Q: A tyrosine on one helix of the target, a GIY-YIG nuclease family protein from Lactobacillaceae, lies among the side chains of an 88-residue minibinder.

The target sequence is: MASNVKHFYMYVLRCGDGSFYGGYTTNLKHRIEQHQSGRGAKYTKSHQPVELIYNEEFNTKSEALKAEYAFKHQSRSAKEQYLKKHNVSLN

The starting binder is: QPKELTDRDYEILATARERGIPGVYVGESGLPLVIDPDGDVYTIEEAEEASADTNLRLVGDRYEIRYSDDAPWVSYPVTENTILDALR

In silico complex, binder last:
């Protein structure tokens, strides 16, 4: 119930059309459930089903948001390279 | 050097997202950014490309935001710093 540690996550979903959605959250399980139920964002609601394929935890909110921003603002090829570097399988 | 966000920029954007405040942010970096109602952050160019999949669109030299598919669009100049005004 109570948490003594704040967690700051950047995460990546693979959407039903193969696109990637990058996000930030302090509660990963809850946020992913929102996306999968169509209550997370307009983009993910329109591109179901979605699957969590990557997440990264940071010590600060700022670091997590910087990671999210950096992931989202690069080419598809660069996103794939980043994910492969972190051992995410991209069939 | 490419325009990069500062730690302060990220904190301000995070605060706006926590409070559910969409709008335009131009910080000390000078890079205009837009936060949509879902809390996603875009450059102006990205907002134009993403309009079909978001409640954010670029119309001329103004951007428009709506809170839902059924809500009216609200129009802002792309140069206005509405996030800072909303947080004051």
């Amino acid at each position: 119930m109570a948490s003594n540690v704040k967690h700051f996550y950047m995460y990546v979903l693979r959407c039903g059309d193969g696109s990637f959605y990058g996000g930030y959250t302090t509660n990963l399980k809850h946020r992913i459930e929102q996306h999968q139920s169509g209550r997370g964002a307009k983009y993910t609601k329109s591109h179901q089903p979605v699957e969590l394929i990557y997440n990264e935890e940071f010590n600060t909110k700022s670091e997590a948001l910087k990671a999210e921003y950096a992931f989202k603002h690069q080419s598809r090829s660069a996103k794939e390279q980043y994910l492969k570097k972190h051992n995410v399988s991209l069939n | 050097q490419p325009k990069e966000l500062t730690d302060r920029d990220y904190e301000i954007l995070a605060t706006a997202r926590e409070r559910g405040i969409p709008g335009v942010y131009v910080g000390e970096s000078g890079l205009p950014l837009v936060i949509d109602p879902d809390g996603d952050v875009y450059t102006i160019e990205e907002a134009e490309e993403a309009s079909a999949d978001t409640n954010l669109r670029l119309v001329g030299d103004r951007y428009e935001i709506r809170y839902s598919d059924d809500a009216p669009w609200v129009s802002y100049p792309v140069t206005e710093n509405t996030i800072l005004d909303a947080l004051r």

What surrounds that tyrosine?

A: It is target Y69, met by binder L5, Y10 and V41. The binder's first helix runs along target K61, S62 and L65, while its loops reach target K42. All structures and outcomes here come from calculations on the interface, not from laboratory measurement.

Q: What does binder L5→I do?

A: The predicted effect is neutral, so the starting design remains the current lead. In this loop, isoleucine rests against target Y69 as leucine does, suggesting that either branched hydrocarbon suits the ring.

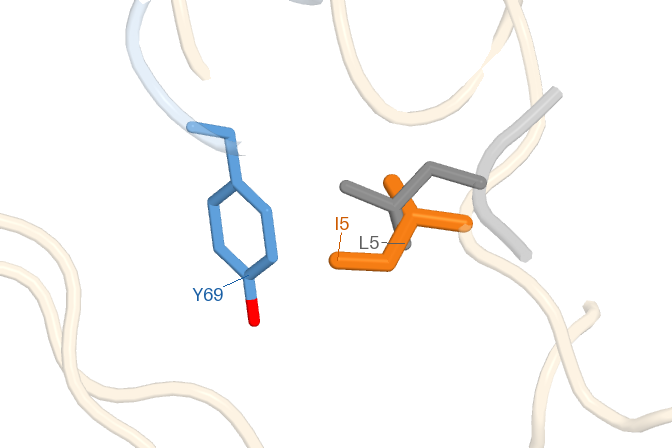
Binder L5→I beside target Y69, with the old side chain gray, the new one orange and target residues blue. The close-ups each come from a single predicted structure, whose polar contacts are dashed; some don't hold up in repeat predictions, and the text doesn't count them.

Q: And R62→T, in the binder's fifth strand?

A: Predicted binding is essentially unchanged, and the substitution is dropped. Neither residue keeps contact with the target. Binder N55 gains packing against target K42, to no evident benefit.

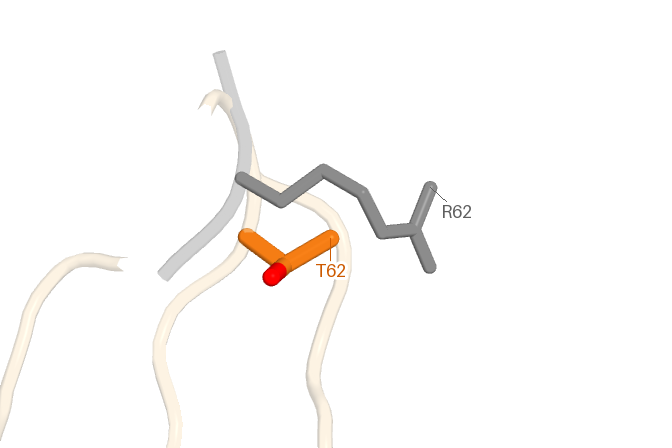
Binder R62→T, with no target residue near enough to draw.

Q: What about R8→S in the first helix?

A: It is expected to bind about as well, so the current lead stays. Neither arginine nor serine engages the target consistently, which probably explains the tolerance.

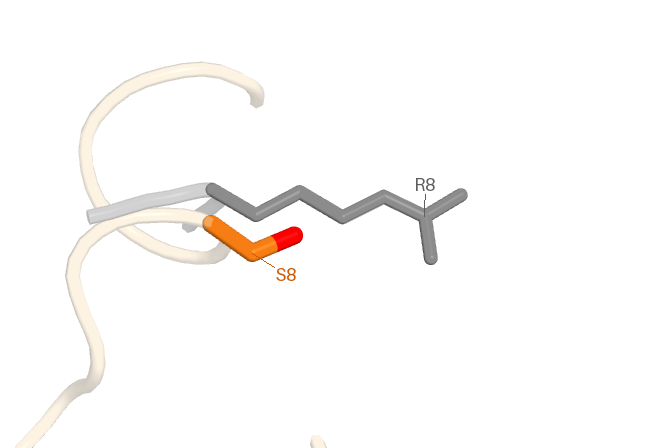
Binder R8→S, with no target residue within drawing range.

Q: How does E18→Y fare, further along that helix?

A: This variant is expected to be a much weaker binder and is discarded. Glutamate forms a salt bridge with target K61, whereas tyrosine leaves no reliable placement for the binder. Lost charge pairing, added bulk or both may be responsible.

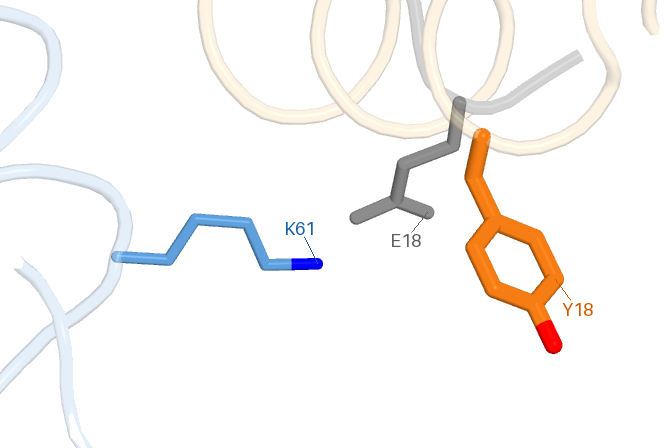
Binder E18→Y near target K61.

Q: What happens with D40→A in the third strand?

A: The predicted effect is strongly negative, so aspartate stays. It packs against and hydrogen-bonds to target Y21 and pairs with K72, despite the like charge of E68 nearby. Alanine cannot supply those polar interactions, a plausible reason why the complex can no longer be modelled with confidence.

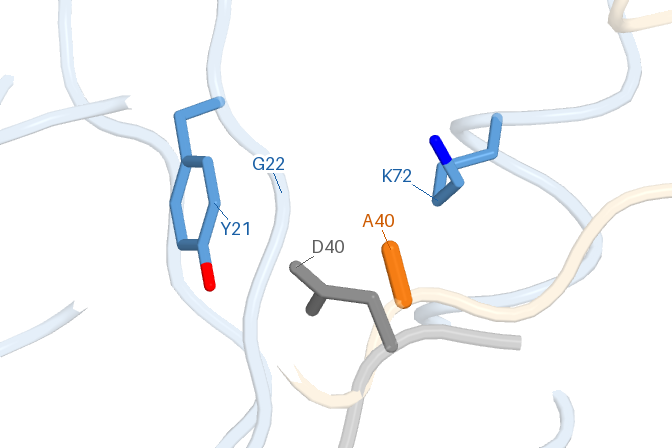
Binder D40→A with target Y21, G22 and K72.

Q: And R17→M, back in the first helix?

A: That design is expected to be a much stronger binder and becomes the current lead. Arginine lies against target Y24 and forms a salt bridge with E68. Methionine gives up the bridge, keeps Y24 and adds L65, so a flexible, nonpolar chain seems to suit this patch better.

Other contacts shift too. Binder A14 meets target Y24, T15 hydrogen-bonds to K61, and D7 gains a backbone hydrogen bond with S62. Binder D40 loses both its bridge to K72 and its unfavorable proximity to E68.

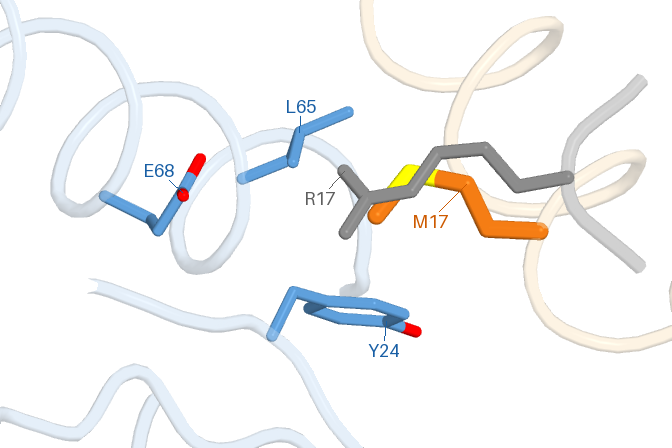
Binder R17→M among target Y24, L65 and E68.

Q: With M17 in place, what does L33→F do in the second strand?

A: Its predicted effect is sharply negative, and it is not kept. Leucine only grazes target Y69, yet phenylalanine yields no trustworthy binding arrangement. So light a contact explains little, though the ring might disturb the binder's own packing.

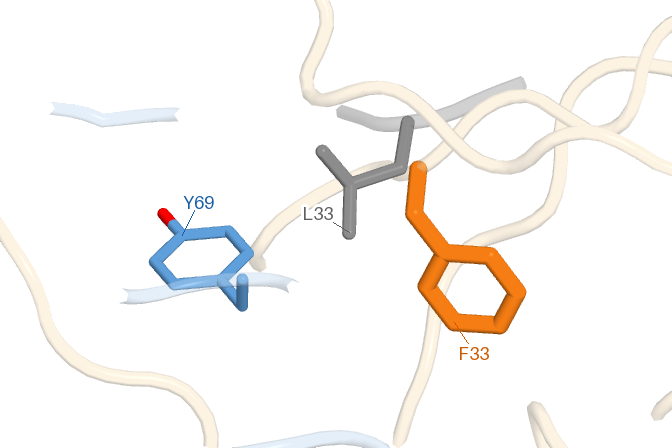
Binder L33→F near target Y69.

Q: What about L31→D in the preceding loop?

A: A far weaker binder is expected, so leucine remains. It too just brushes target Y69, and with aspartate the binder's position becomes uncertain. A charge may be costly in these nonpolar surroundings, but the contacts do not establish that.

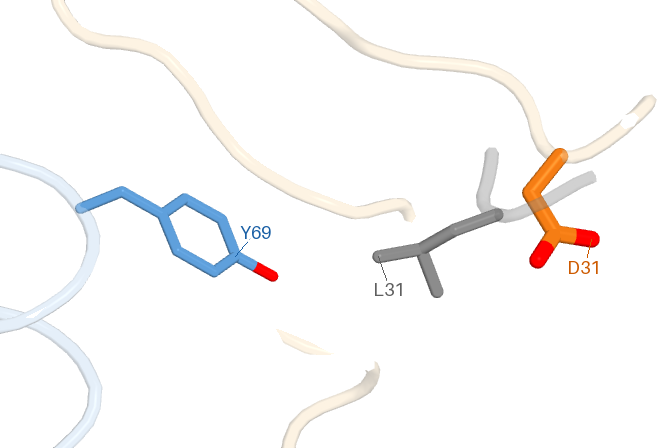
Binder L31→D near target Y69.

Q: How does the loop substitution D38→Y turn out?

A: The predicted effect is heavily negative, and the current lead stands. Aspartate sits against target A41 and hydrogen-bonds to the backbone of K42. Tyrosine loses that bond while spreading over G40, A41 and K42. A backbone hydrogen bond with target R31 survives, and binder T54 gains one with K42. Broader packing apparently cannot replace a small, well-placed polar group.

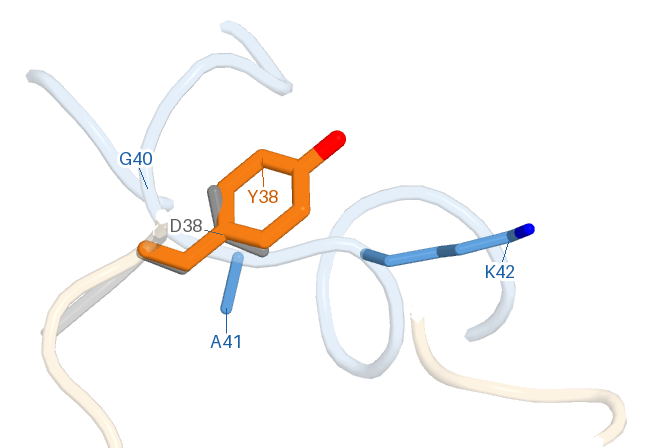
Binder D38→Y against target G40, A41 and K42.

Q: What does E49→R do in the second helix?

A: It is expected to give a stronger binder, and it joins M17 in the current lead. Neither side chain has a lasting contact with the target, so the contacts leave this gain unexplained.

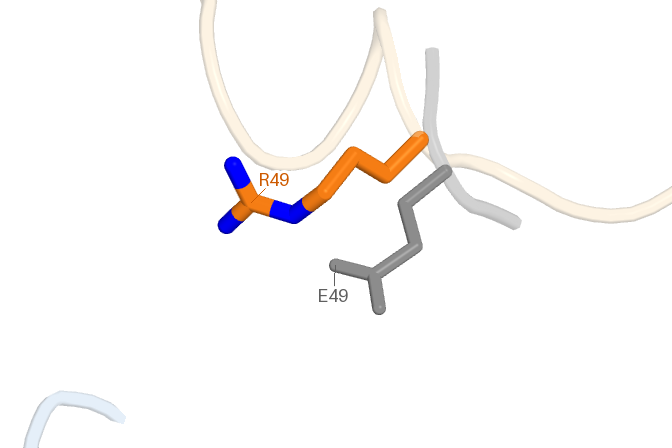
Binder E49→R, with no target residue close enough to show.

Q: And V41→E in the third strand?

A: Here the predicted effect is strongly negative, so valine is retained. In the current lead, it only skims target K72. Glutamate packs against Y69 and makes a backbone hydrogen bond with K72, but brings its charge close to target E68. Repulsion likely outweighs the additions.

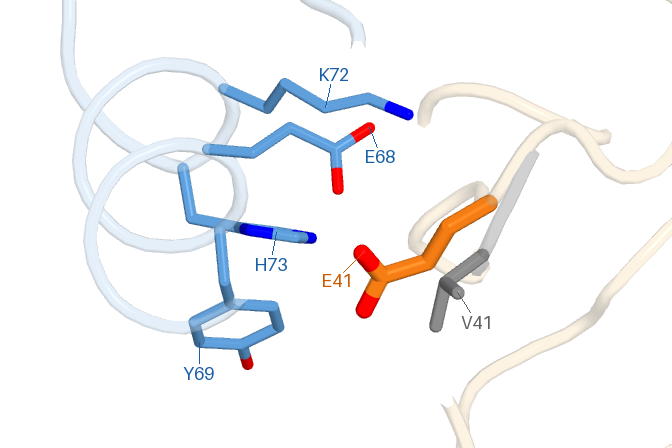
Binder V41→E among target E68, Y69, K72 and H73.

Q: What comes of E46→A in the second helix?

A: The variant is expected to be a weaker binder and is set aside. Glutamate lies against target H73 and hydrogen-bonds to it, while alanine hardly reaches it. Length and a polar tip both seem useful here.

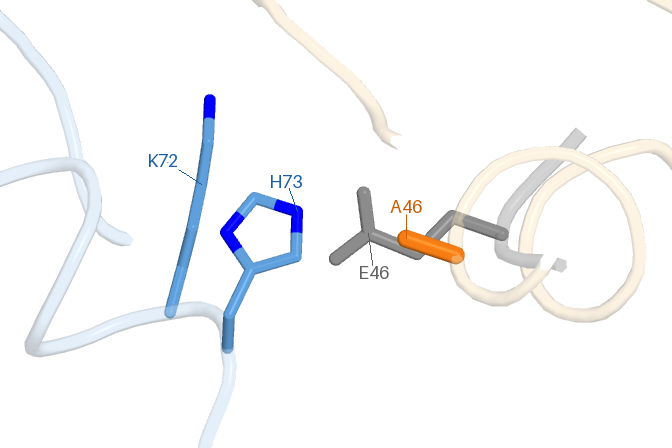
Binder E46→A beside target K72 and H73.

Q: And E11→A in the first helix?

A: The predicted effect is large and negative, so E11 stays. Glutamate packs along target K61, while alanine makes only glancing contact with K61 and S62. The longer chain probably helps cover the lysine, and its opposite charge may contribute.

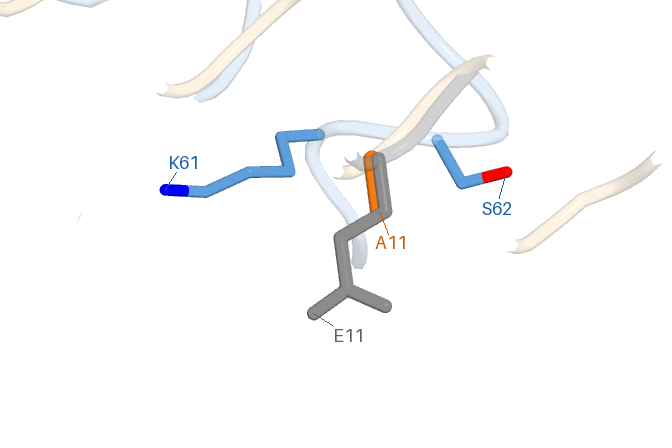
Binder E11→A beside target K61 and S62.

Q: What does M17→F do?

A: Phenylalanine is expected to make a much weaker binder, so methionine is kept. The ring still meets target Y24 but trades L65 for R31. Binder D38 loses its backbone hydrogen bond with R31, although D40 regains its bridge to K72. Since arginine also misses L65, reaching that leucine may be what distinguishes methionine.

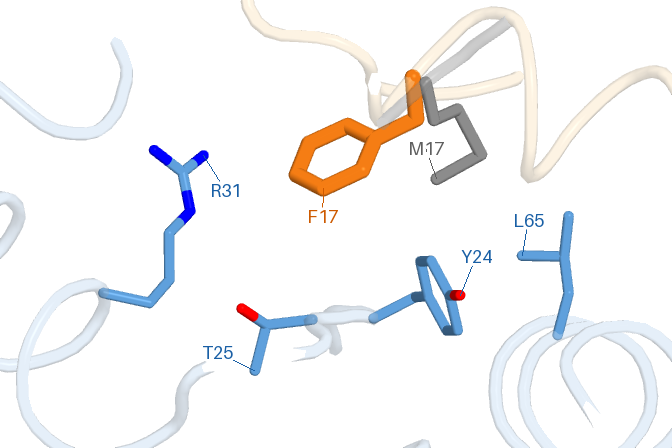
Binder M17→F among target Y24, T25, R31 and L65.

Q: How about D7→N, early in the first helix?

A: The predicted effect is negligible, and the current lead is unchanged. The backbone hydrogen bond with target S62 fades to a faint touch, and binder E18 loses a salt bridge with target K6. Neither seems essential.

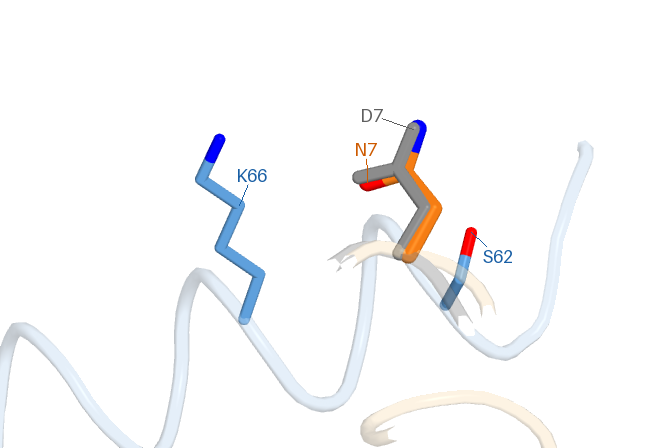
Binder D7→N near target S62 and K66.

Q: And E18→W?

A: A much weaker binder is expected, and glutamate stays. In the current lead, it bridges to target K6 and K61, hydrogen-bonds to Y24, and nestles against Y24 and T26. Tryptophan, like tyrosine, gives no dependable model of the complex, suggesting that a bulky, uncharged ring fits poorly here.

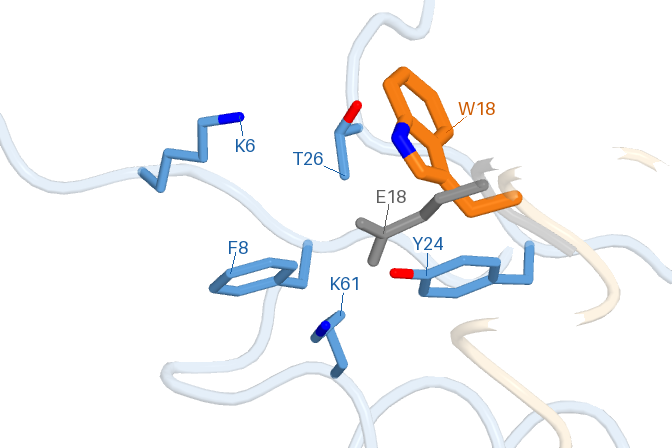
Binder E18→W among target K6, F8, Y24, T26 and K61.

Q: Which design is best overall?

A: The one carrying R17→M and E49→R. It is expected to be a much stronger binder than the start, and its interface is predicted with confidence.

Its sequence is: QPKELTDRDYEILATAMERGIPGVYVGESGLPLVIDPDGDVYTIEEAERASADTNLRLVGDRYEIRYSDDAPWVSYPVTENTILDALR

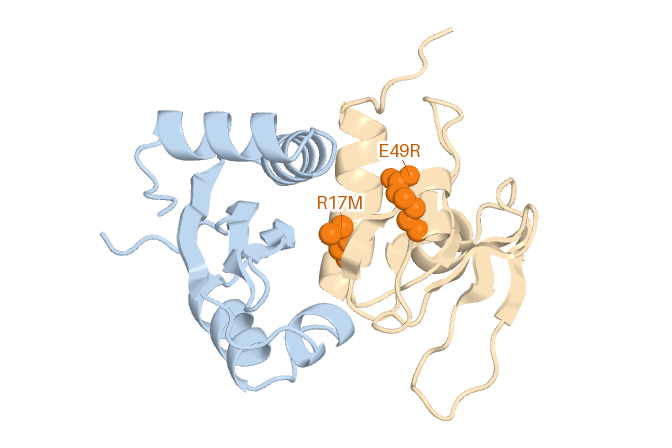
The final complex, with the target pale blue, the binder pale orange and side chains differing from the start as orange spheres.

Q: What does this target want from a binder?

A: The predictions favor flexible, nonpolar methionine at binder position 17, spanning target Y24 and L65, with glutamates at 11 and 18 beside target K61. They also favor hydrogen-bonding acids: binder D38 for the backbone of target K42, D40 for Y21 and E46 for H73. Near target Y69, either leucine or isoleucine serves at binder position 5, and leucines are preferred at 31 and 33. Binder Y10 spans that helix too, though no trial tests it. Arginine at 49 is favored for reasons that remain unclear.

The predictions argue against aromatic replacements at binder positions 17, 18, 33 and 38, trimming 11, 40 or 46 to alanine, and placing an acid at 31 or, next to target E68, at 41.